The surface we are looking at belongs to an acyl carrier protein from an unclassified Candidatus Omnitrophota bacterium. It is a patch of short helices and loops, rich in acidic side chains, with a few hydrophobic residues and exposed backbone among them. The binder covering it is a nanobody of 117 residues.

Here is the target: MAVEQKVKEVLKKVLDIKESEIVPGAKLDESLGIDSTEMVEISVAIKKELGIPLKDNELKKSHSFNEIVAIIASKKPTGSSSHGLGCGCGH

And here is the starting nanobody: DVQLVESGGGVVQPGGSLRLSCVASGYPVSYLNNGWYRQAPGKEREKVAHIYLYGGTRYADSAKGRFTISRDESKNTVYLQMNSLRPEDTAAYYCRAFRHDRSGVYWGQGTLVTVSS

Predicted structure:
């Protein structure tokens, strides 16, 4: 998915790691050995690359890759388009 | 199951060097992400260095330029070479391993490093 793939690319770029190092269900600090400073770098890079509103403490090193993707997905509409407001649905 | 045993800690004067060893057993070190962590009295445990499967390394800002993590597959051992030691480096140092195939985290017992004049 576009969000998932973009997050993978950010991690690979910021940490200079291969995609095989990413374990989707494992906490980032445990699986990638990142600290709070590195998590801030990742959060900034995600905010920049995806153009989404992220607060400083929303993404934590104790999150897994899957949890980060879920948090980011809650910030962007599915499919990178609006929720169909142009059709006049009120749901 | 992975077992980790640290050694090489001790008392050293400021500016000195120590090499910590972490001998892994039960699993090849070449298939582990390994890291060194430390915990000073009254402080939280913090990352010092990490080595990935492919051999890449990352360091905490406090360790850059002074500490080097490395791996010796023939001895199934991970090392932390610590140079230019400072009193602020005084802590218990812990080896940590992560197994990708089980998402398992393993810790050693720790080895004490004291830097004092």
């Amino acid at each position: 998915m576009a969000v998932e793939q973009k997050v993978k690319e950010v991690l690979k770029k910021v940490l200079d790691i291969k995609e095989s190092e990413i374990v989707p269900g494992a906490k980032l600090d445990e699986s990638l050995g990142i600290d709070s400073t590195e998590m801030v770098e990742i959060s900034v890079a995600i905010k920049k690359e995806l153009g989404i509103p992220l607060k400083d403490n929303e993404l934590k090193k104790s999150h897994s890759f899957n949890e980060i993707v879920a948090i980011i997905a809650s910030k962007k509409p599915t499919g990178s388009s609006s929720h169909g407001l142009g059709c006049g649905c009120g749901h | 199951d992975v077992q980790l045993v640290e050694s090489g800690g001790g008392v050293v004067q400021p500016g000195g060097s120590l090499r910590l060893s972490c001998v892994a057993s039960g699993y090849p070190v070449s298939y582990l992400n390994n890291g060194w962590y430390r915990q000073a009295p009254g402080k939280e445990r913090e990352k010092v260095a990490h080595i990935y499967l492919y051999g890449g390394t990352r360091y905490a800002d406090s360790a850059k330029g002074r500490f080097t993590i490395s791996r010796d597959e023939s001895k199934n051992t991970v090392y932390l070479q610590m140079n230019s030691l400072r009193p602020e480096d005084t802590a218990a140092y812990y080896c940590r391993a992560f197994r990708h195939d089980r998402s398992g985290v393993y810790w050693g017992q720790g080895t004490l490093v004291t830097v004092s004049s």

Every structure and effect I describe is a prediction from a structural model, plausible but untested. Numbering is sequential along each chain, with no antibody scheme.

At the start, the nanobody's CDR2 lies along the target's L15, I17, K18, E21, L32 and G33, while CDR3 covers E21, V23, A26 and D29 to S31. From CDR1, N33 hydrogen bonds to the backbone of the target's S31, and from the framework, K47 forms a salt bridge with the target's E38. Each round mutates the current lead, meaning the best nanobody so far, and is judged against it.

We begin with H100P in CDR3, whose interface likely rates the same as that of the starting design. The histidine rests against the target's E21 and V23, whereas proline only grazes V23. Those histidine contacts seem to be worth little, and we keep the starting design.

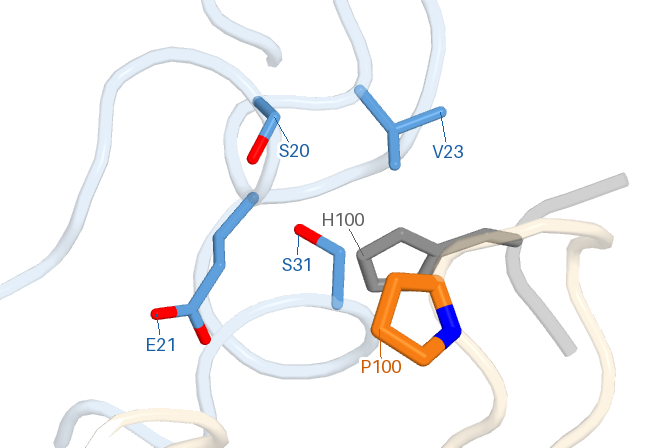
H100P beside the target's S20, E21, V23 and S31, with the old side chain gray, the new one orange and target residues blue. Dashes in these pictures mark polar contacts in a single prediction; only those that persist from model to model count as bonds in the text.

Round two is F98R, also in CDR3, and the interface is plausibly far less stable. The phenylalanine lies against the target's A26, E30 and S31; with arginine, the model cannot place the nanobody reliably. A positive charge looks attractive near a glutamate, but this spot probably prefers a flat, nonpolar ring.

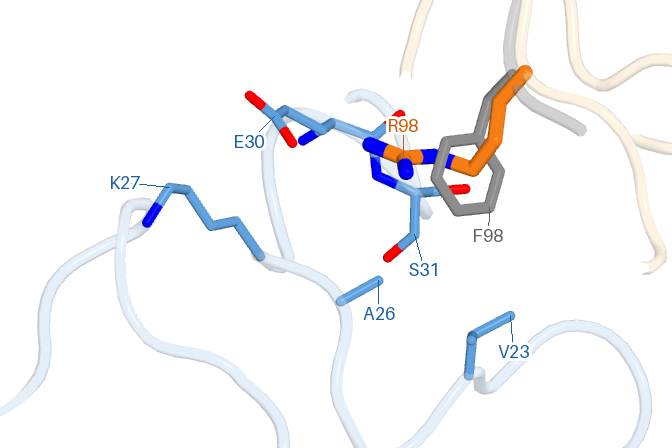
F98R laid onto the earlier pose, near the target's A26, E30 and S31.

For Y52H with R58E, both in CDR2, the model predicts severely impaired binding. Y52 covers the target's I17, E21 and L32 and hydrogen bonds to the L32 backbone. R58 bonds to the backbone of the target's L15 and forms a salt bridge with E38. The mutant has no dependable pose. Putting a glutamate opposite E38 is a natural suspect, though the two mutations cannot be separated.

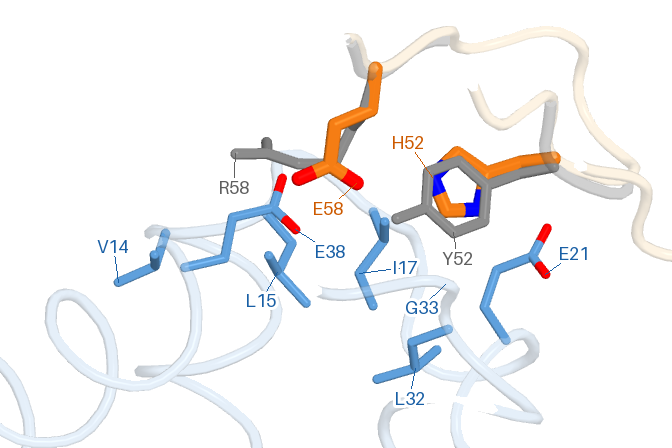
Y52H and R58E laid onto the earlier pose, near the target's L15, I17, L32 and E38.

Next come L53F in CDR2 and S103H in CDR3, and their interface likely ranks below the current lead's. L53 leans on the target's E21 and hydrogen bonds to it through its own backbone, while S103 only skims the target's V23 and A26. Both replacements are bulkier, but the mutant's position is too uncertain to show whether crowding is responsible.

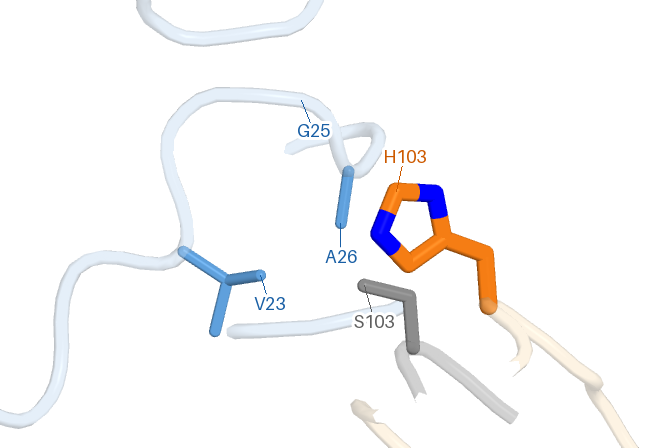
S103H near the target's V23, G25 and A26.

After H50N and L53Q in CDR2, together with R96Y in CDR3, the complex is plausibly much less stable. Three contact points change at once: H50 against the target's L32 and G33, L53 against E21, and R96, which hydrogen bonds to the target's backbone at D29 and E30. No clear docking emerges, and we cannot apportion the damage.

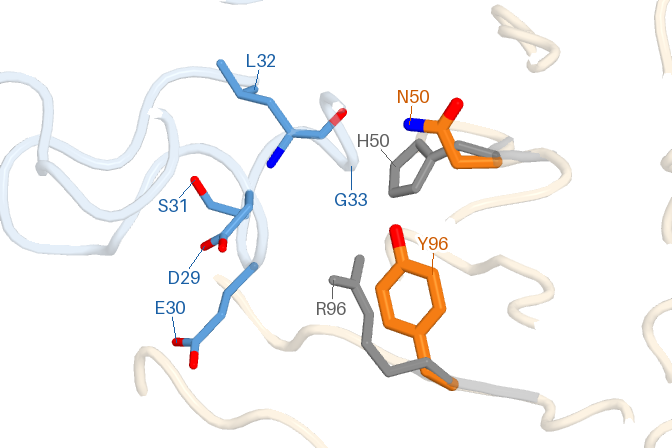
R96Y and H50N laid onto the earlier pose, along the target's D29 to G33.

Round six tries R96L alone, and predicted binding is badly impaired. The model again fails to settle on an arrangement. Leucine has no side-chain donors for the backbone carbonyls of the target's D29 and E30, and no charge to complement those acids, so I infer that the arginine's polar tip matters.

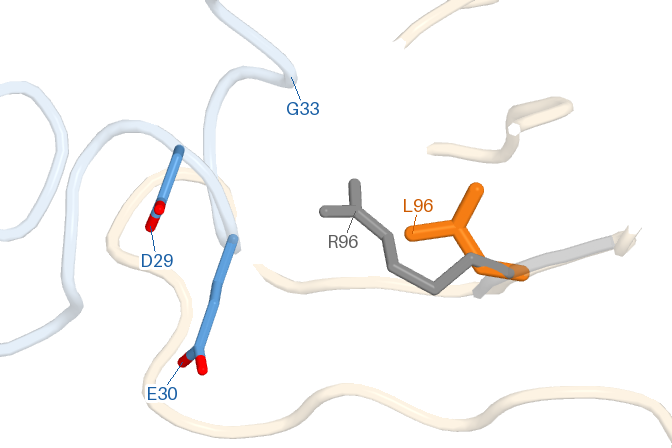
R96L laid onto the earlier pose, near the target's D29, E30 and G33.

Now we combine Y54T and G56A in CDR2 with H100P, and the interface likely rates better than the current lead's. Y54 lay against the target's K18 and E21; threonine instead hydrogen bonds to the D16 backbone and touches D16 and I17. A56 adds a contact with the target's D16 where glycine had no steady one, and P100 touches E21.

There is a price in CDR3, where R96 loses its bond to the target's D29, and F98 and V105 slip off E30. Since H100P was neutral alone, the gain probably comes from CDR2 fitting the target's D16 loop. All three mutations go forward.

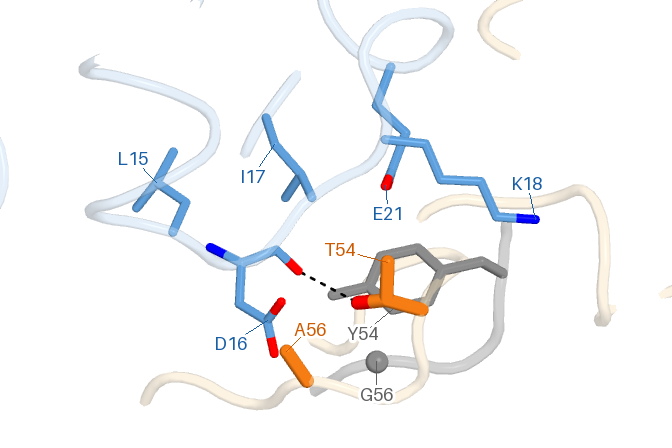
Y54T and G56A beside the target's L15 to K18 and E21.

With L53Q and Y59D in CDR2, the interface is plausibly far less stable. L53 had been holding the target's E21, and Y59 just brushes the target's D35 and E38. An aspartate near those acids could be repelled, but with two changes and no trustworthy pose, that remains a guess.

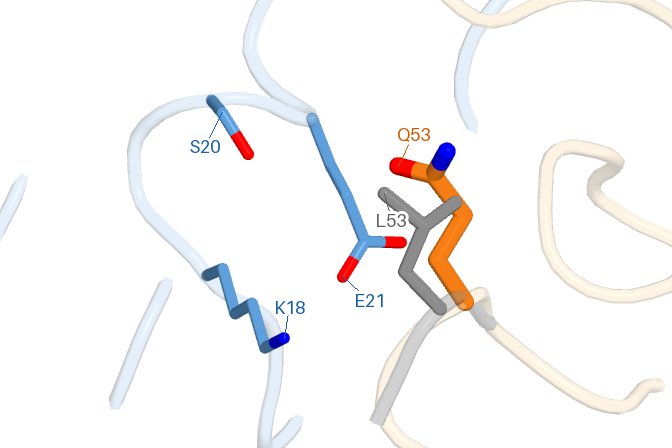
L53Q near the target's K18, S20 and E21.

For Y52V with L53T, the model gives much weaker binding. Valine touches the target's I17 and E21 but gives up the tyrosine's hold on L32. Threonine keeps the backbone bond to the target's E21 and adds a side-chain bond, and H50 gains one to the L32 backbone. Meanwhile T54 leaves the target's I17 for K18 and E21, and the lead's bonds from N33 to E21 and from R58 to the V14 backbone disappear. New hydrogen bonds apparently do not make up for a displaced loop.

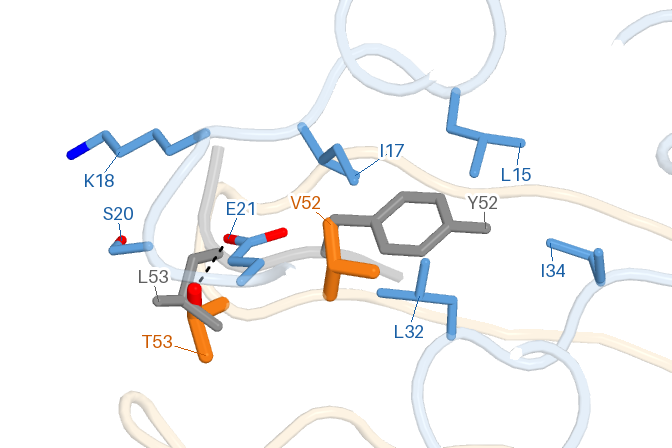
Y52V and L53T near the target's I17, E21 and L32.

Round ten is V105L in CDR3, and its interface likely ranks above the current lead's. The valine no longer has a steady contact, but leucine, one carbon longer, reaches the target's E30. R96 also regains its bond to the target's D29 backbone, although K47 loses a salt bridge with D35 and P100 lets go of E21. The extra reach plausibly steadies this edge of the interface, and L105 stays.

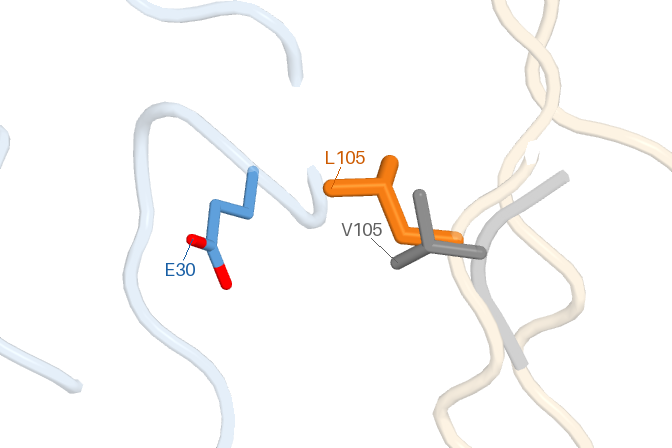
V105L beside the target's E30.

After N34M in CDR1 and Y52P in CDR2, the interface is plausibly more stable. Neither residue at the binder's position 34 makes steady contact with the target. Proline keeps the contact with the target's I17 and gives up L32, but H50 and R58 now both hydrogen bond to the L32 backbone. K47 recovers its salt bridge with the target's D35, while R58 loses its links to V14 and E41.

Proline may stiffen the loop and leave room for its neighbours, or methionine may help from within the fold. We cannot tell which, and we carry both forward.

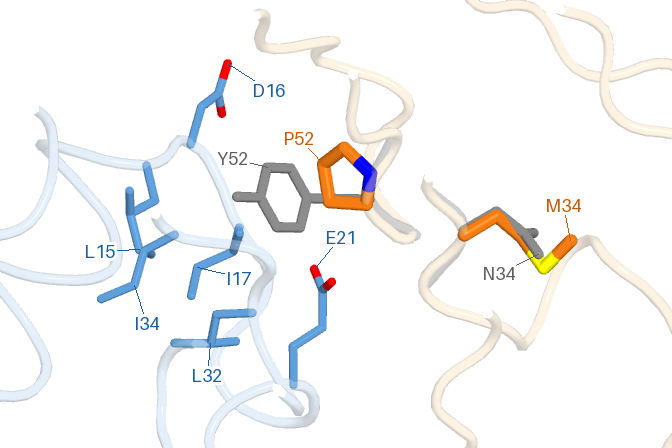
Y52P and N34M, shown with the target's D16, I17, E21 and L32.

For P52Y, L53I and T54Y, which restore both CDR2 tyrosines, the model predicts impaired binding. Y52 regains the target's L32, I53 holds E21 much as leucine did, and R58 returns to V14 and E41. But Y54 exchanges the target's D16 and I17 for K18 and E21, and the links from N33 to E21, K47 to D35 and H50 to the L32 backbone are lost. The older arrangement seems to be the poorer bargain.

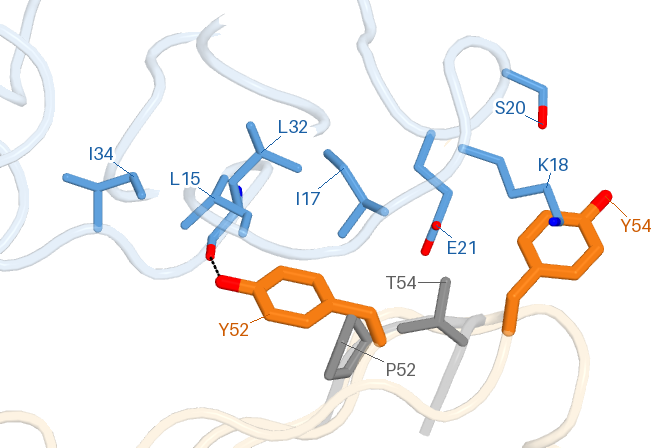
P52Y and T54Y near the target's I17, K18, E21 and L32.

Round thirteen takes T54Y by itself, and the interface likely rates far below the current lead's. The tyrosine makes contact and a backbone hydrogen bond with the target's E21, but the threonine's grip on D16 and I17 is gone. P52 also leaves the target's I17, N33 loses E21, and K47 comes off G33. This isolates position 54: in the present loop, a small side chain with a hydroxyl appears to fit much better than a large ring.

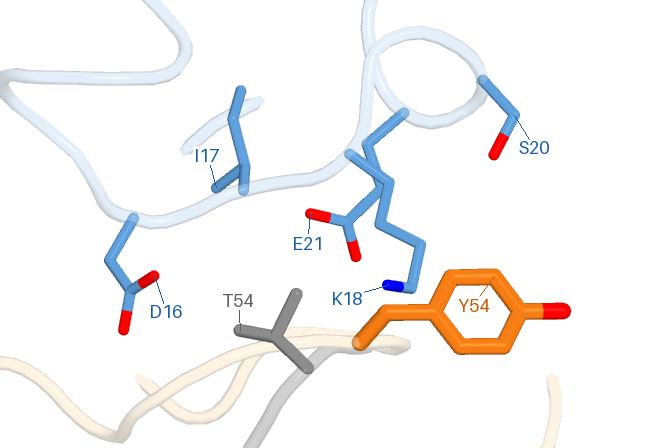
T54Y beside the target's D16, I17, K18 and E21.

With N33I, T54Y and S103A, the interface is plausibly much less stable. Isoleucine touches the target's S31 but cannot make the asparagine's hydrogen bonds to E21 and the S31 backbone. Y54 hardly reaches the target's E21, P52 and L53 lose their partners, and A103 drops a faint contact with V23. Since T54Y is so costly alone, we learn little about the other two.

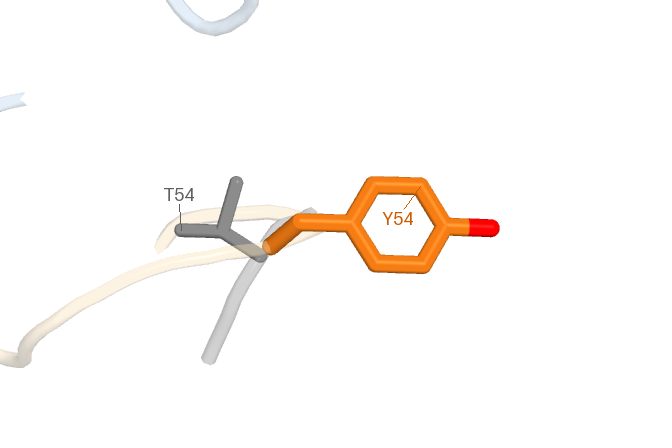
T54Y with the old binder laid onto the new pose, and no target residue close enough to be drawn.

For P52V, L53F and P100Y, the prediction is sharply impaired binding. Valine sits against the target's E21, where proline held I17. Phenylalanine still touches E21 but lacks the backbone bond, and Y100 merely grazes the target's V23. T54 loses both the target's D16 and I17, and N33 loses E21. The trouble seems to centre on CDR2 coming away from that stretch of the target.

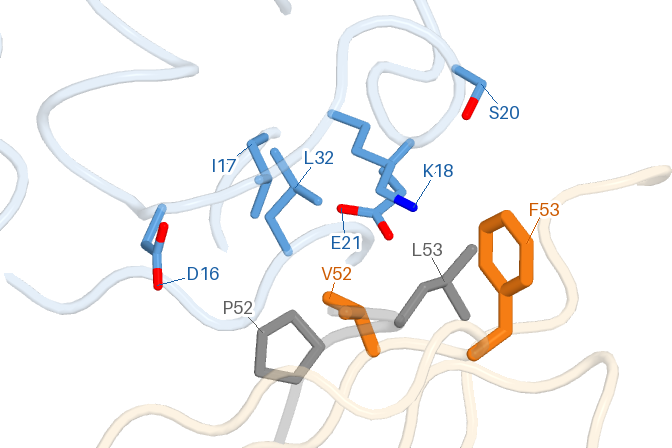
L53F and P52V near the target's D16, I17, E21 and L32.

Round sixteen is R58V, and this interface likely ranks far below the current lead's. The arginine lies along the target's L15 and E38, bonds to the L32 backbone and pairs with the charge of E38. With valine, no convincing pose is found. A short, uncharged side chain presumably cannot span those partners.

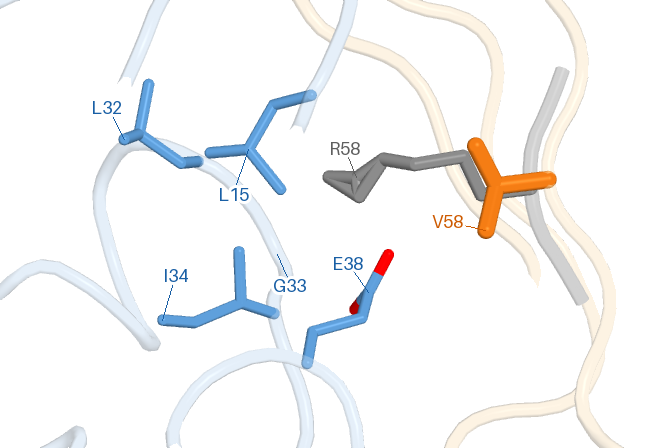
R58V near the target's L15, L32 and E38.

After A56S, the interface is plausibly as stable as before. Serine keeps the alanine's contact with the target's D16 and adds a hydrogen bond to it. That bond may simply replace one to water, which would explain the tie. The current lead keeps its alanine.

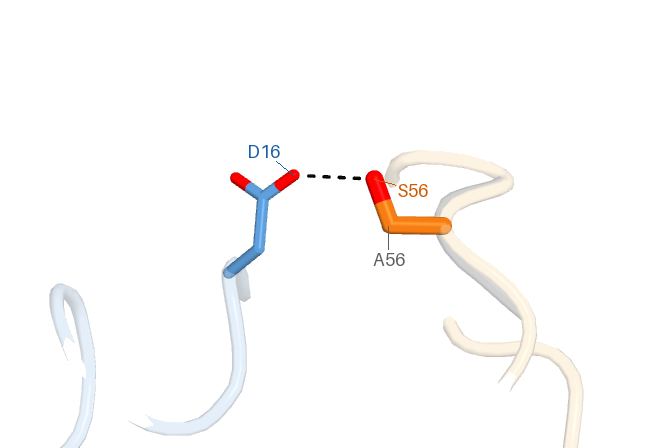
A56S beside the target's D16.

For R96Y, now on its own, the model reports impaired binding. Tyrosine only skims the target's E30 and G33, the arginine's bonds to the D29 and E30 backbone vanish, and F98 loses E30 as well. As with leucine, a neutral side chain seems unable to stand in for arginine here.

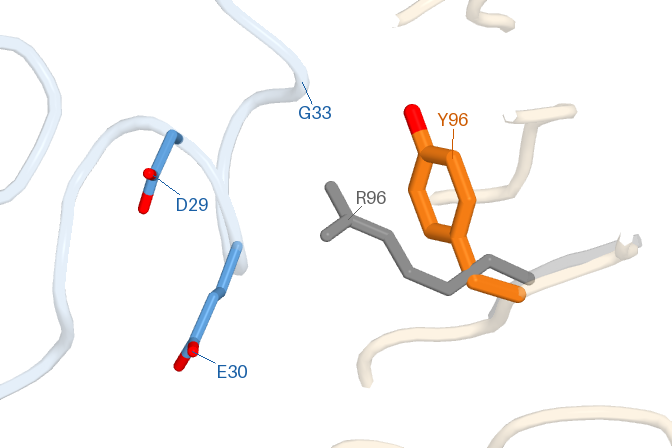
R96Y near the target's D29, E30 and G33.

With A56R, R58T and F98S, the interface likely rates far worse than the current lead's. These replace the small contact with the target's D16, the salt bridge to E38, and the ring covering V23, A26, E30 and S31. The model offers no reliable placement. Positions 58 and 98 have each proved sensitive alone, so this says little about arginine at 56.

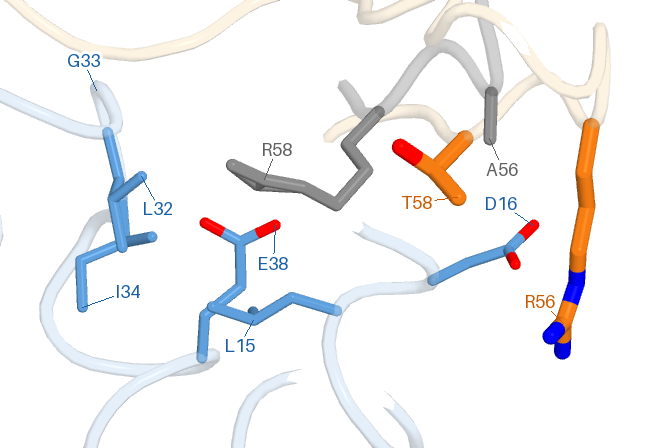
R58T and A56R near the target's L15, D16, L32 and E38.

That leaves the nanobody from round eleven as the best overall. It carries N34M, Y52P, Y54T, G56A, H100P and V105L, has a confidently modelled interface, and is predicted to bind far better than the start.

Here is its sequence: DVQLVESGGGVVQPGGSLRLSCVASGYPVSYLNMGWYRQAPGKEREKVAHIPLTGATRYADSAKGRFTISRDESKNTVYLQMNSLRPEDTAAYYCRAFRPDRSGLYWGQGTLVTVSS

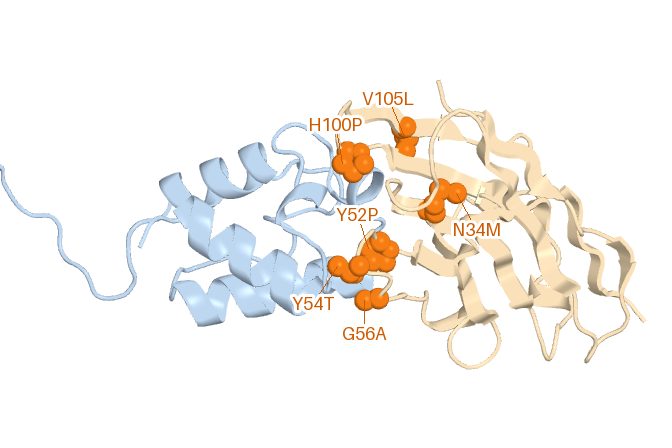
The final complex, with the target pale blue, the binder pale orange and the side chains that differ from the start as orange spheres.

So what does this target want? The predictions favor long, positive side chains that reach both its acids and its backbone: the binder's R58 at E38 and L32, and R96 at D29 and E30. They favor an aromatic ring at 98 over the target's V23, A26, E30 and S31, and leucine at 105 to reach E30. The binder's K47, N33 and H50 add polar links, though none is tested alone.

In CDR2, they favor a compact loop along the target's D16 and I17, with threonine at 54 and alanine or serine at 56. Proline at 52 is supported only together with M34, and leucine at 53 is the cautious choice beside the target's E21, since every combination replacing it fares worse. Position 100 accepts histidine or proline. What the predictions would have us avoid is removing either arginine, putting arginine in place of the ring at 98, returning tyrosine to 54, or gaining a hydrogen bond at the expense of the loop's fit.